Scientist: The target is an XRE family transcriptional regulator from Eubacteriales: MTEEEKRFHEKVAGRLFEMRDAAGMTQEKLAEKAGVQSNSIHRYEVADRKIGLYTAVKVADALNTTVERLIPEEYIHKTEKTDIEREAEDVFHQLSPEEQKMLLRQMKGLLAVPA

The starting nanobody, numbered sequentially along its chain, is: QVQLQESGGGLVQAGGSLRLSCAASGSSGIMLRAGWYRQAPGKLRELVAAIGLRGDTLYADSVKGRFTISRDNAKNTVYLQMNSLKAEDTAVYYCNAMFKEGGDYYGYWGQGTQVTVSS

Colleague: Every structure and outcome here comes from a structural model, so each is a plausible prediction that no measurement has confirmed.

Scientist: What happens with R54Y in the binder's CDR2 and Y106Q in CDR3?

Colleague: The pair is expected to hurt. Neither the starting design nor this variant has a reliable placement on the target, so contacts cannot say why.

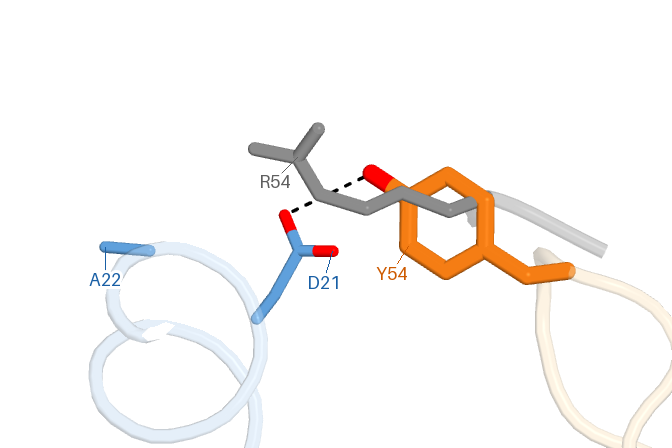
R54Y is shown near target Asp21 and Ala22, with the old side chain gray, the new one orange and target residues blue. Throughout, dashed lines are the polar contacts of just the one model drawn; the text counts only contacts that most of the models share.

Scientist: How about G52F in CDR2 with D104Y in CDR3?

Colleague: These are expected to hurt too. They add aromatic bulk and remove a negative charge, but the binder's position stays uncertain.

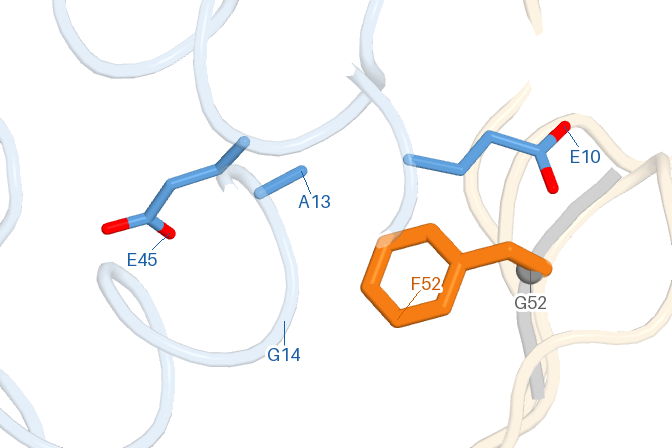
G52F is shown near target Glu10, Ala13, Gly14 and Glu45, with the old binder laid onto the new pose.

Scientist: And R33K in CDR1 with G52Y?

Colleague: Again, expect them to hurt. Lysine keeps the positive charge and tyrosine replaces a flexible glycine, with no dependable pose to interpret.

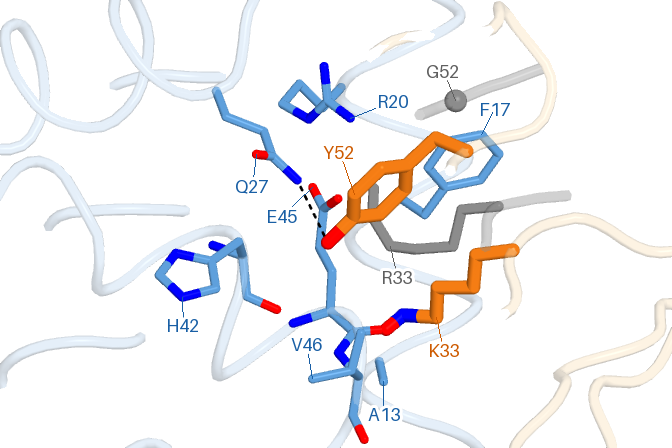
R33K and G52Y are shown near target Phe17, Gln27, His42 and Glu45.

Scientist: What about G52L with K100N in CDR3?

Colleague: That variant is expected to hurt, and its docking remains unresolved. Every replacement for Gly52 so far comes with another swap, so I cannot blame that position alone.

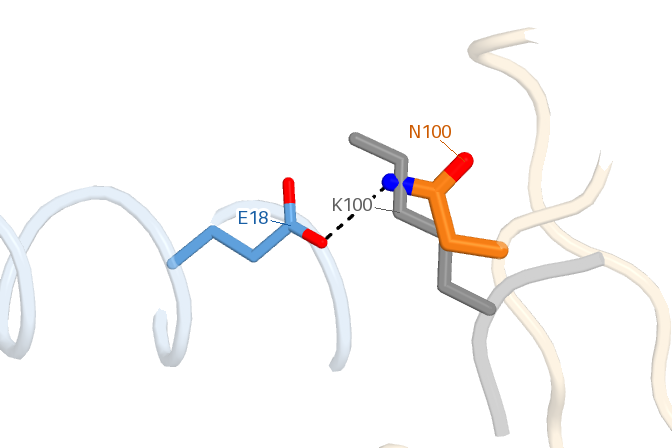
K100N is shown near target Glu18.

Scientist: Suppose CDR3 takes Y106R and G107F.

Colleague: They are expected to hurt. The loop gains a positive charge and an aromatic ring moves one place along, but no trustworthy interface emerges.

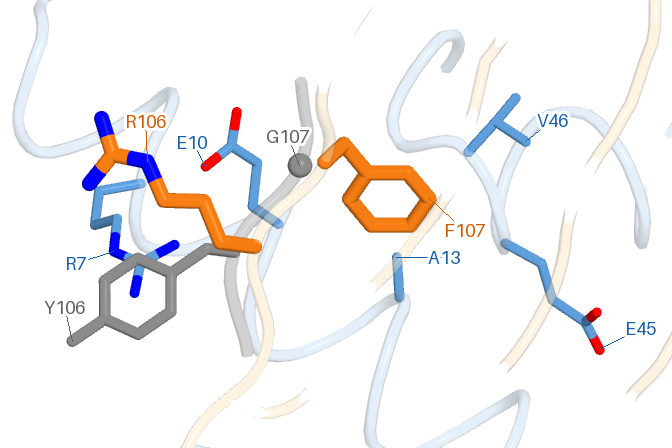
G107F and Y106R are shown near target Arg7, Glu10 and Val46.

Scientist: What does R33S do alongside M98R in CDR3?

Colleague: Little difference is expected. A positive charge shifts from CDR1 to CDR3, and the placement is still in doubt.

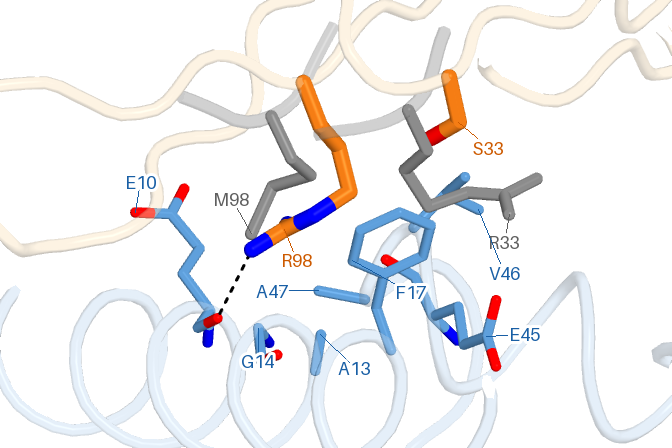
M98R and R33S are shown near target Ala13, Phe17 and Glu45.

Scientist: And R54Q with N96T, at the base of CDR3?

Colleague: Expect this combination to hurt, for reasons the unsettled pose leaves open. The starting sequence remains the working design.

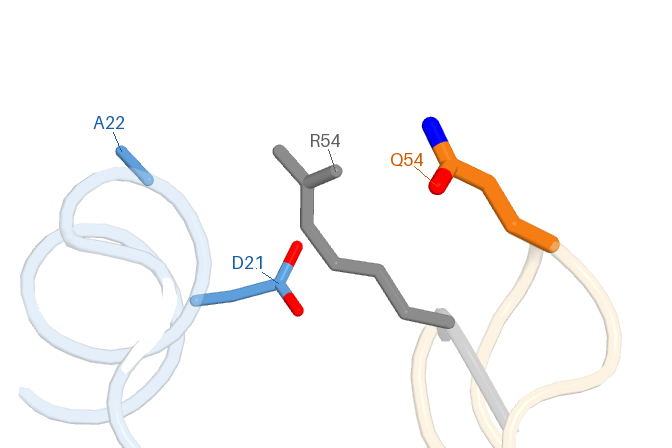
R54Q is shown near target Asp21 and Ala22.

Scientist: How do R33P and M98L fare?

Colleague: They are expected to help greatly, and both enter the working design. The binder now has a well-defined pose. Its Pro33 rests against target Phe17, Glu45 and Val46, while its Leu98 meets target Ala13. Compact nonpolar side chains probably suit this largely hydrophobic helical patch better than a long, charged arginine and a flexible methionine, though neither swap can claim the credit alone.

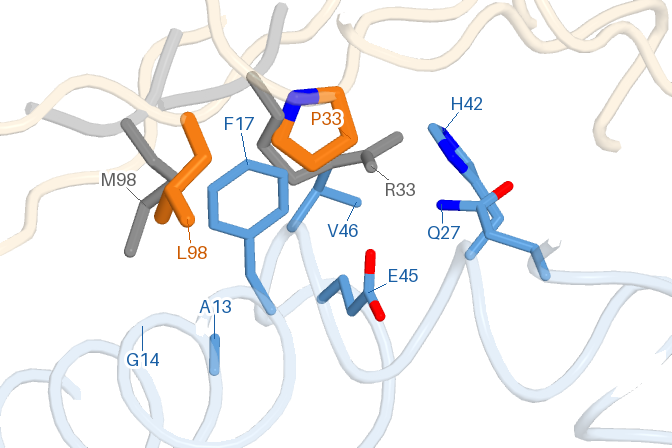
R33P and M98L are shown near target Ala13, Phe17, Glu45 and Val46.

Scientist: What about Y105N and G107T in CDR3?

Colleague: This pair is expected to help a great deal, and both carry forward. Binder Gly107 offers only a backbone hydrogen bond to target Glu10. Threonine keeps it, adds a side-chain hydrogen bond, and lies against target Glu10 and Val46, a plausible fit for its hydroxyl and methyl groups.

Binder Asn105 keeps the backbone bond to target Arg7 and the contact with Gly14, but gives up tyrosine's packing and hydrogen bond with Glu18. Elsewhere, binder Leu98 reaches target Phe17, while Pro33 loses target Glu45 and Val46. Threonine looks the likelier contributor, but that is an inference.

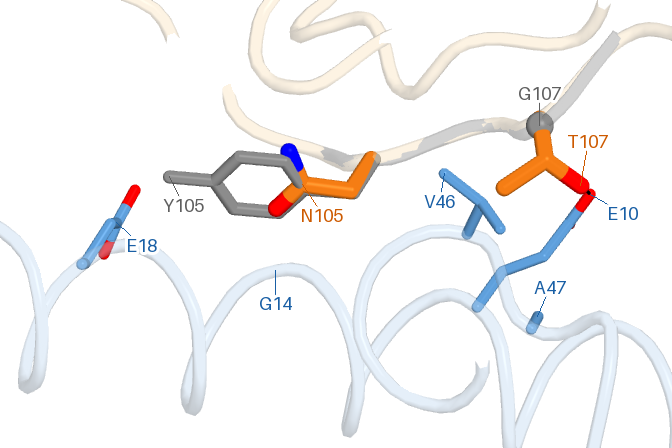
Y105N and G107T are shown near target Glu10, Gly14, Glu18 and Val46.

Scientist: What if CDR2 takes L53K and L58N?

Colleague: Those swaps are expected to hurt badly. Binder Lys53 retains leucine's contact with target Phe17 and adds a salt bridge to Asp21. However, binder Leu58 sits against target Glu28 and Asn39, whereas asparagine only brushes Ser38 and Asn39. Binder Leu98 also loses target Ala13. The new charge pair apparently cannot make up for the lost nonpolar packing.

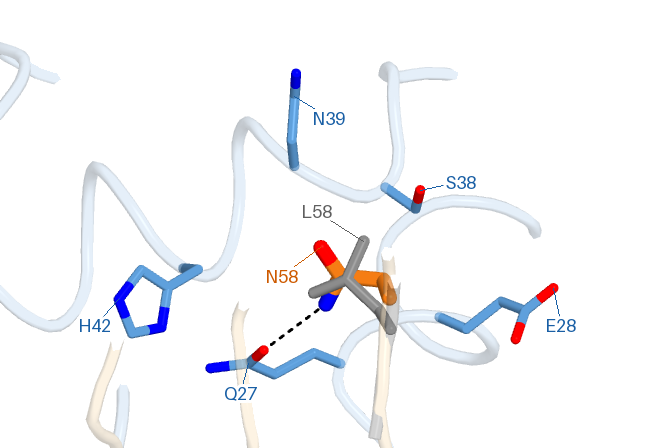
L58N is shown near target Glu28, Ser38 and Asn39.

Scientist: How about P33W with T57R in CDR2?

Colleague: Expect them to hurt considerably. Binder Trp33 keeps proline's contact with target Phe17, reaches Gln27 and His42, and hydrogen-bonds to Glu45. Binder Thr57 grazes target Glu28, while arginine finds no lasting partner.

Elsewhere, binder Arg45 pairs with target Asp48 and binder Leu58 gains target His42, but binder Leu53, Asp56 and Leu98 lose target Phe17, Thr26 and Ala13, respectively. The large ring may be prying its neighbors away.

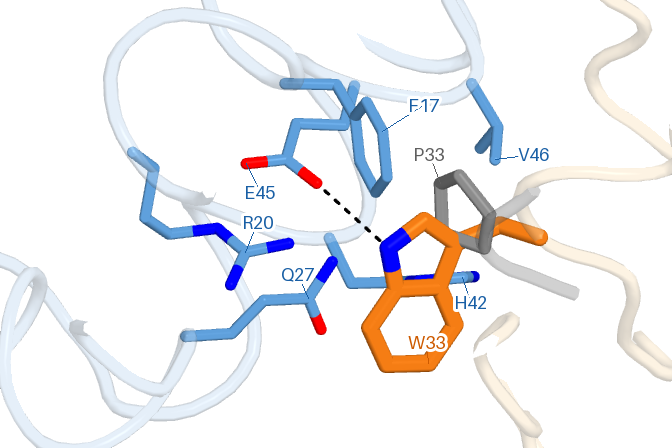
P33W is shown near target Phe17, Gln27, His42 and Glu45.

Scientist: And L58V with D104W?

Colleague: They are expected to hurt severely, and the binder no longer docks convincingly. In the working design, Leu58 lies against target Glu28 and Asn39, while Asp104 forms salt bridges with target Arg7 and Lys11. Valine has less reach and tryptophan has no charge, so either could be responsible.

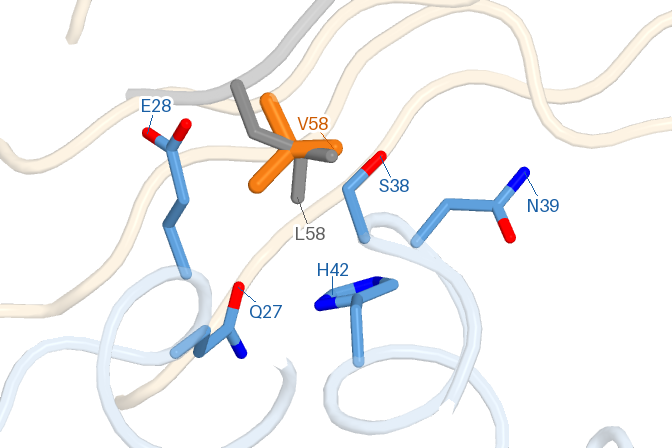
L58V is shown near target Glu28, Ser38 and Asn39.

Scientist: What comes of K100H and D104Q?

Colleague: This variant is expected to hurt. Binder Lys100 forms a salt bridge with target Glu18, which the shorter, mostly neutral histidine hardly reaches. Binder Gln104 likewise only skims target Arg7 and Lys11. In the framework, Tyr37 gains contact with target His42 and Arg45 pairs with target Asp48, but these seem poor compensation for CDR3's lost charge matching.

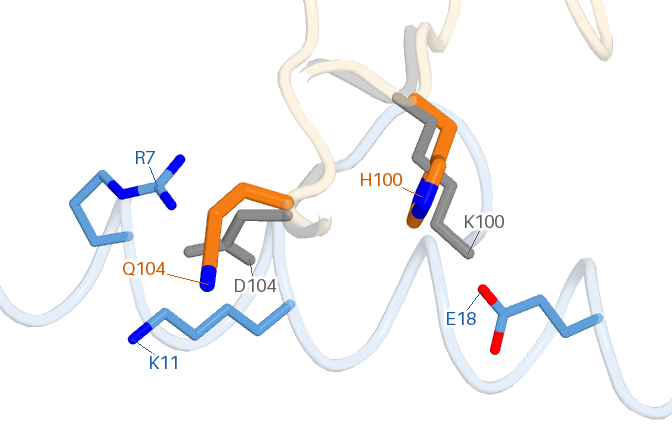
D104Q and K100H are shown near target Arg7, Lys11 and Glu18.

Scientist: What about L32G in CDR1 with L98A?

Colleague: Together they are expected to hurt. Both binder leucines lean on target Phe17, and Leu98 also covers Ala13. Glycine scarcely meets Phe17, and alanine makes only glancing contact with target Glu45 and Val46. Binder Pro33 regains target Glu45 and Asn105 bonds to the backbone of target Glu10, but the hydrophobic patch is probably left underfilled.

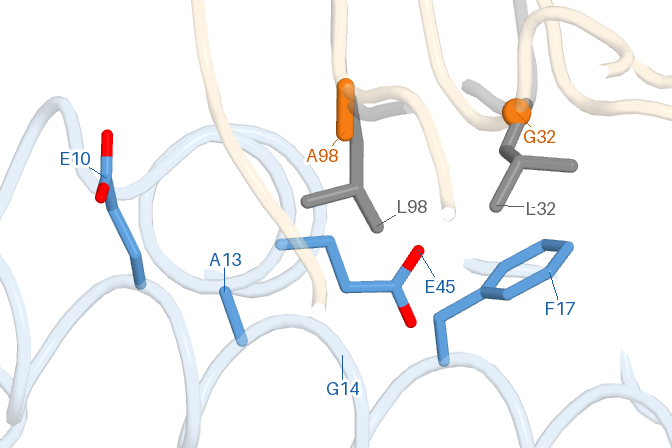
L98A and L32G are shown near target Ala13, Phe17 and Glu45.

Scientist: And A50G with R54K, both in CDR2?

Colleague: They are expected to be roughly neutral, so the working design stays. Binder Lys54 preserves arginine's salt bridge to target Asp21, suggesting either positive side chain can serve. Binder Gly50 loses most of alanine's contact with target His42, perhaps offset by binder Pro33 touching target Glu45 and binder Leu47 touching target Arg43.

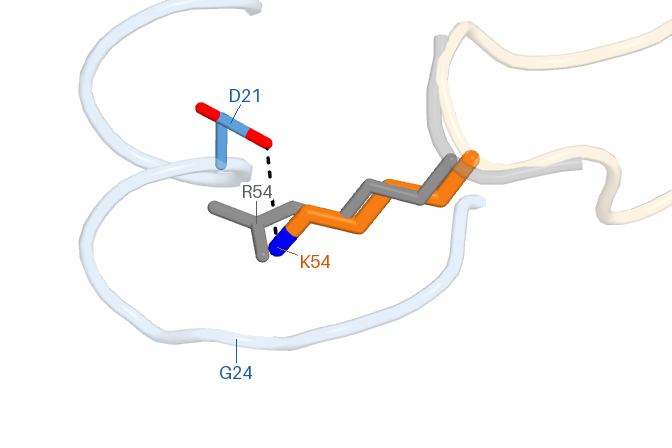
R54K is shown near target Asp21 and Gly24.

Scientist: How does CDR3 respond to E101I and N105Y?

Colleague: These are expected to help, and the working design takes both. Binder position 101 has no persistent target contact as either glutamate or isoleucine. The restored Tyr105 keeps the contacts with target Arg7 and Gly14 and recovers packing and a hydrogen bond with Glu18. Its longer reach plausibly explains the gain, although an indirect effect of Ile101 remains possible.

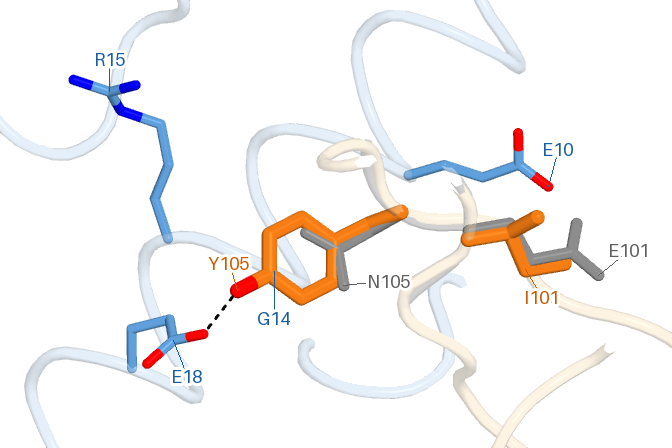
N105Y and E101I are shown near target Glu10, Gly14 and Glu18.

Scientist: What about P33Y with D56L in CDR2?

Colleague: That is expected to hurt substantially. Binder Pro33 touches target Phe17 and Glu45. Tyrosine spreads across Phe17, Gln27, His42 and Val46, hydrogen-bonding to Gln27 and His42, while binder Leu56 largely loses aspartate's contact with target Thr26.

Binder Tyr37 trades its packing and hydrogen bond with target Asp48 for target His42, binder Leu47 loses target Asn39, and binder Arg54 gains packing against target Asp21. As with tryptophan, a large ring at 33 may disturb the surrounding fit, though both come with a second swap.

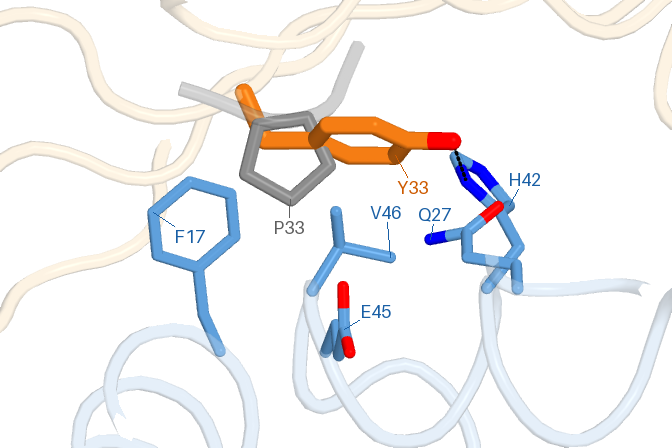
P33Y is shown near target Phe17, Gln27, His42 and Val46.

Scientist: Which design is best overall?

Colleague: The one carrying R33P, M98L, E101I and G107T, with Tyr105 back in place. It has a confidently modelled interface and is predicted to be far better than the start: QVQLQESGGGLVQAGGSLRLSCAASGSSGIMLPAGWYRQAPGKLRELVAAIGLRGDTLYADSVKGRFTISRDNAKNTVYLQMNSLKAEDTAVYYCNALFKIGGDYYTYWGQGTQVTVSS

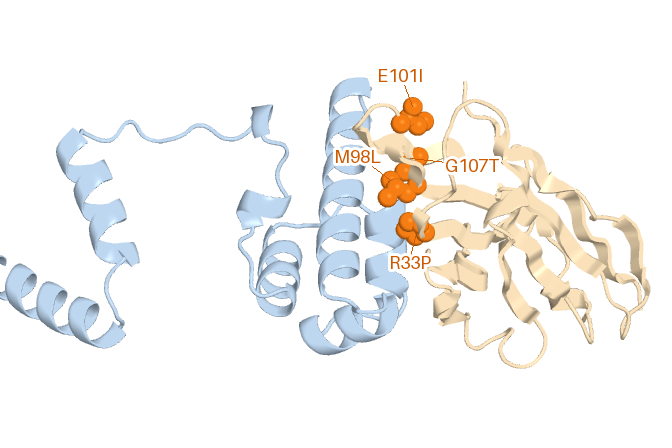
The final complex shows the target in pale blue, the binder in pale orange and side chains that differ from the start as orange spheres.

Scientist: So what does this target want from a binder?

Colleague: The predictions favor nonpolar cover around target Phe17 and Ala13, supplied by a compact proline at binder position 33 and leucines at 32, 53 and 98. Around that patch they favor matched charges: binder Asp104 facing target Arg7 and Lys11, binder Lys100 facing target Glu18, and arginine or lysine at binder position 54 facing target Asp21.

They also favor side chains that both pack and hydrogen-bond, with binder Thr107 at target Glu10 and binder Tyr105 at target Glu18. Binder Leu58 covers target Glu28 and Asn39, while framework Tyr37 and Trp109 meet target Asp48.

Since the swaps come in pairs, individual roles remain inferences. Still, the predictions argue against large aromatics at binder position 33, smaller replacements for the contacting leucines, and neutralizing Lys100 and Asp104, even when new contacts appear in exchange.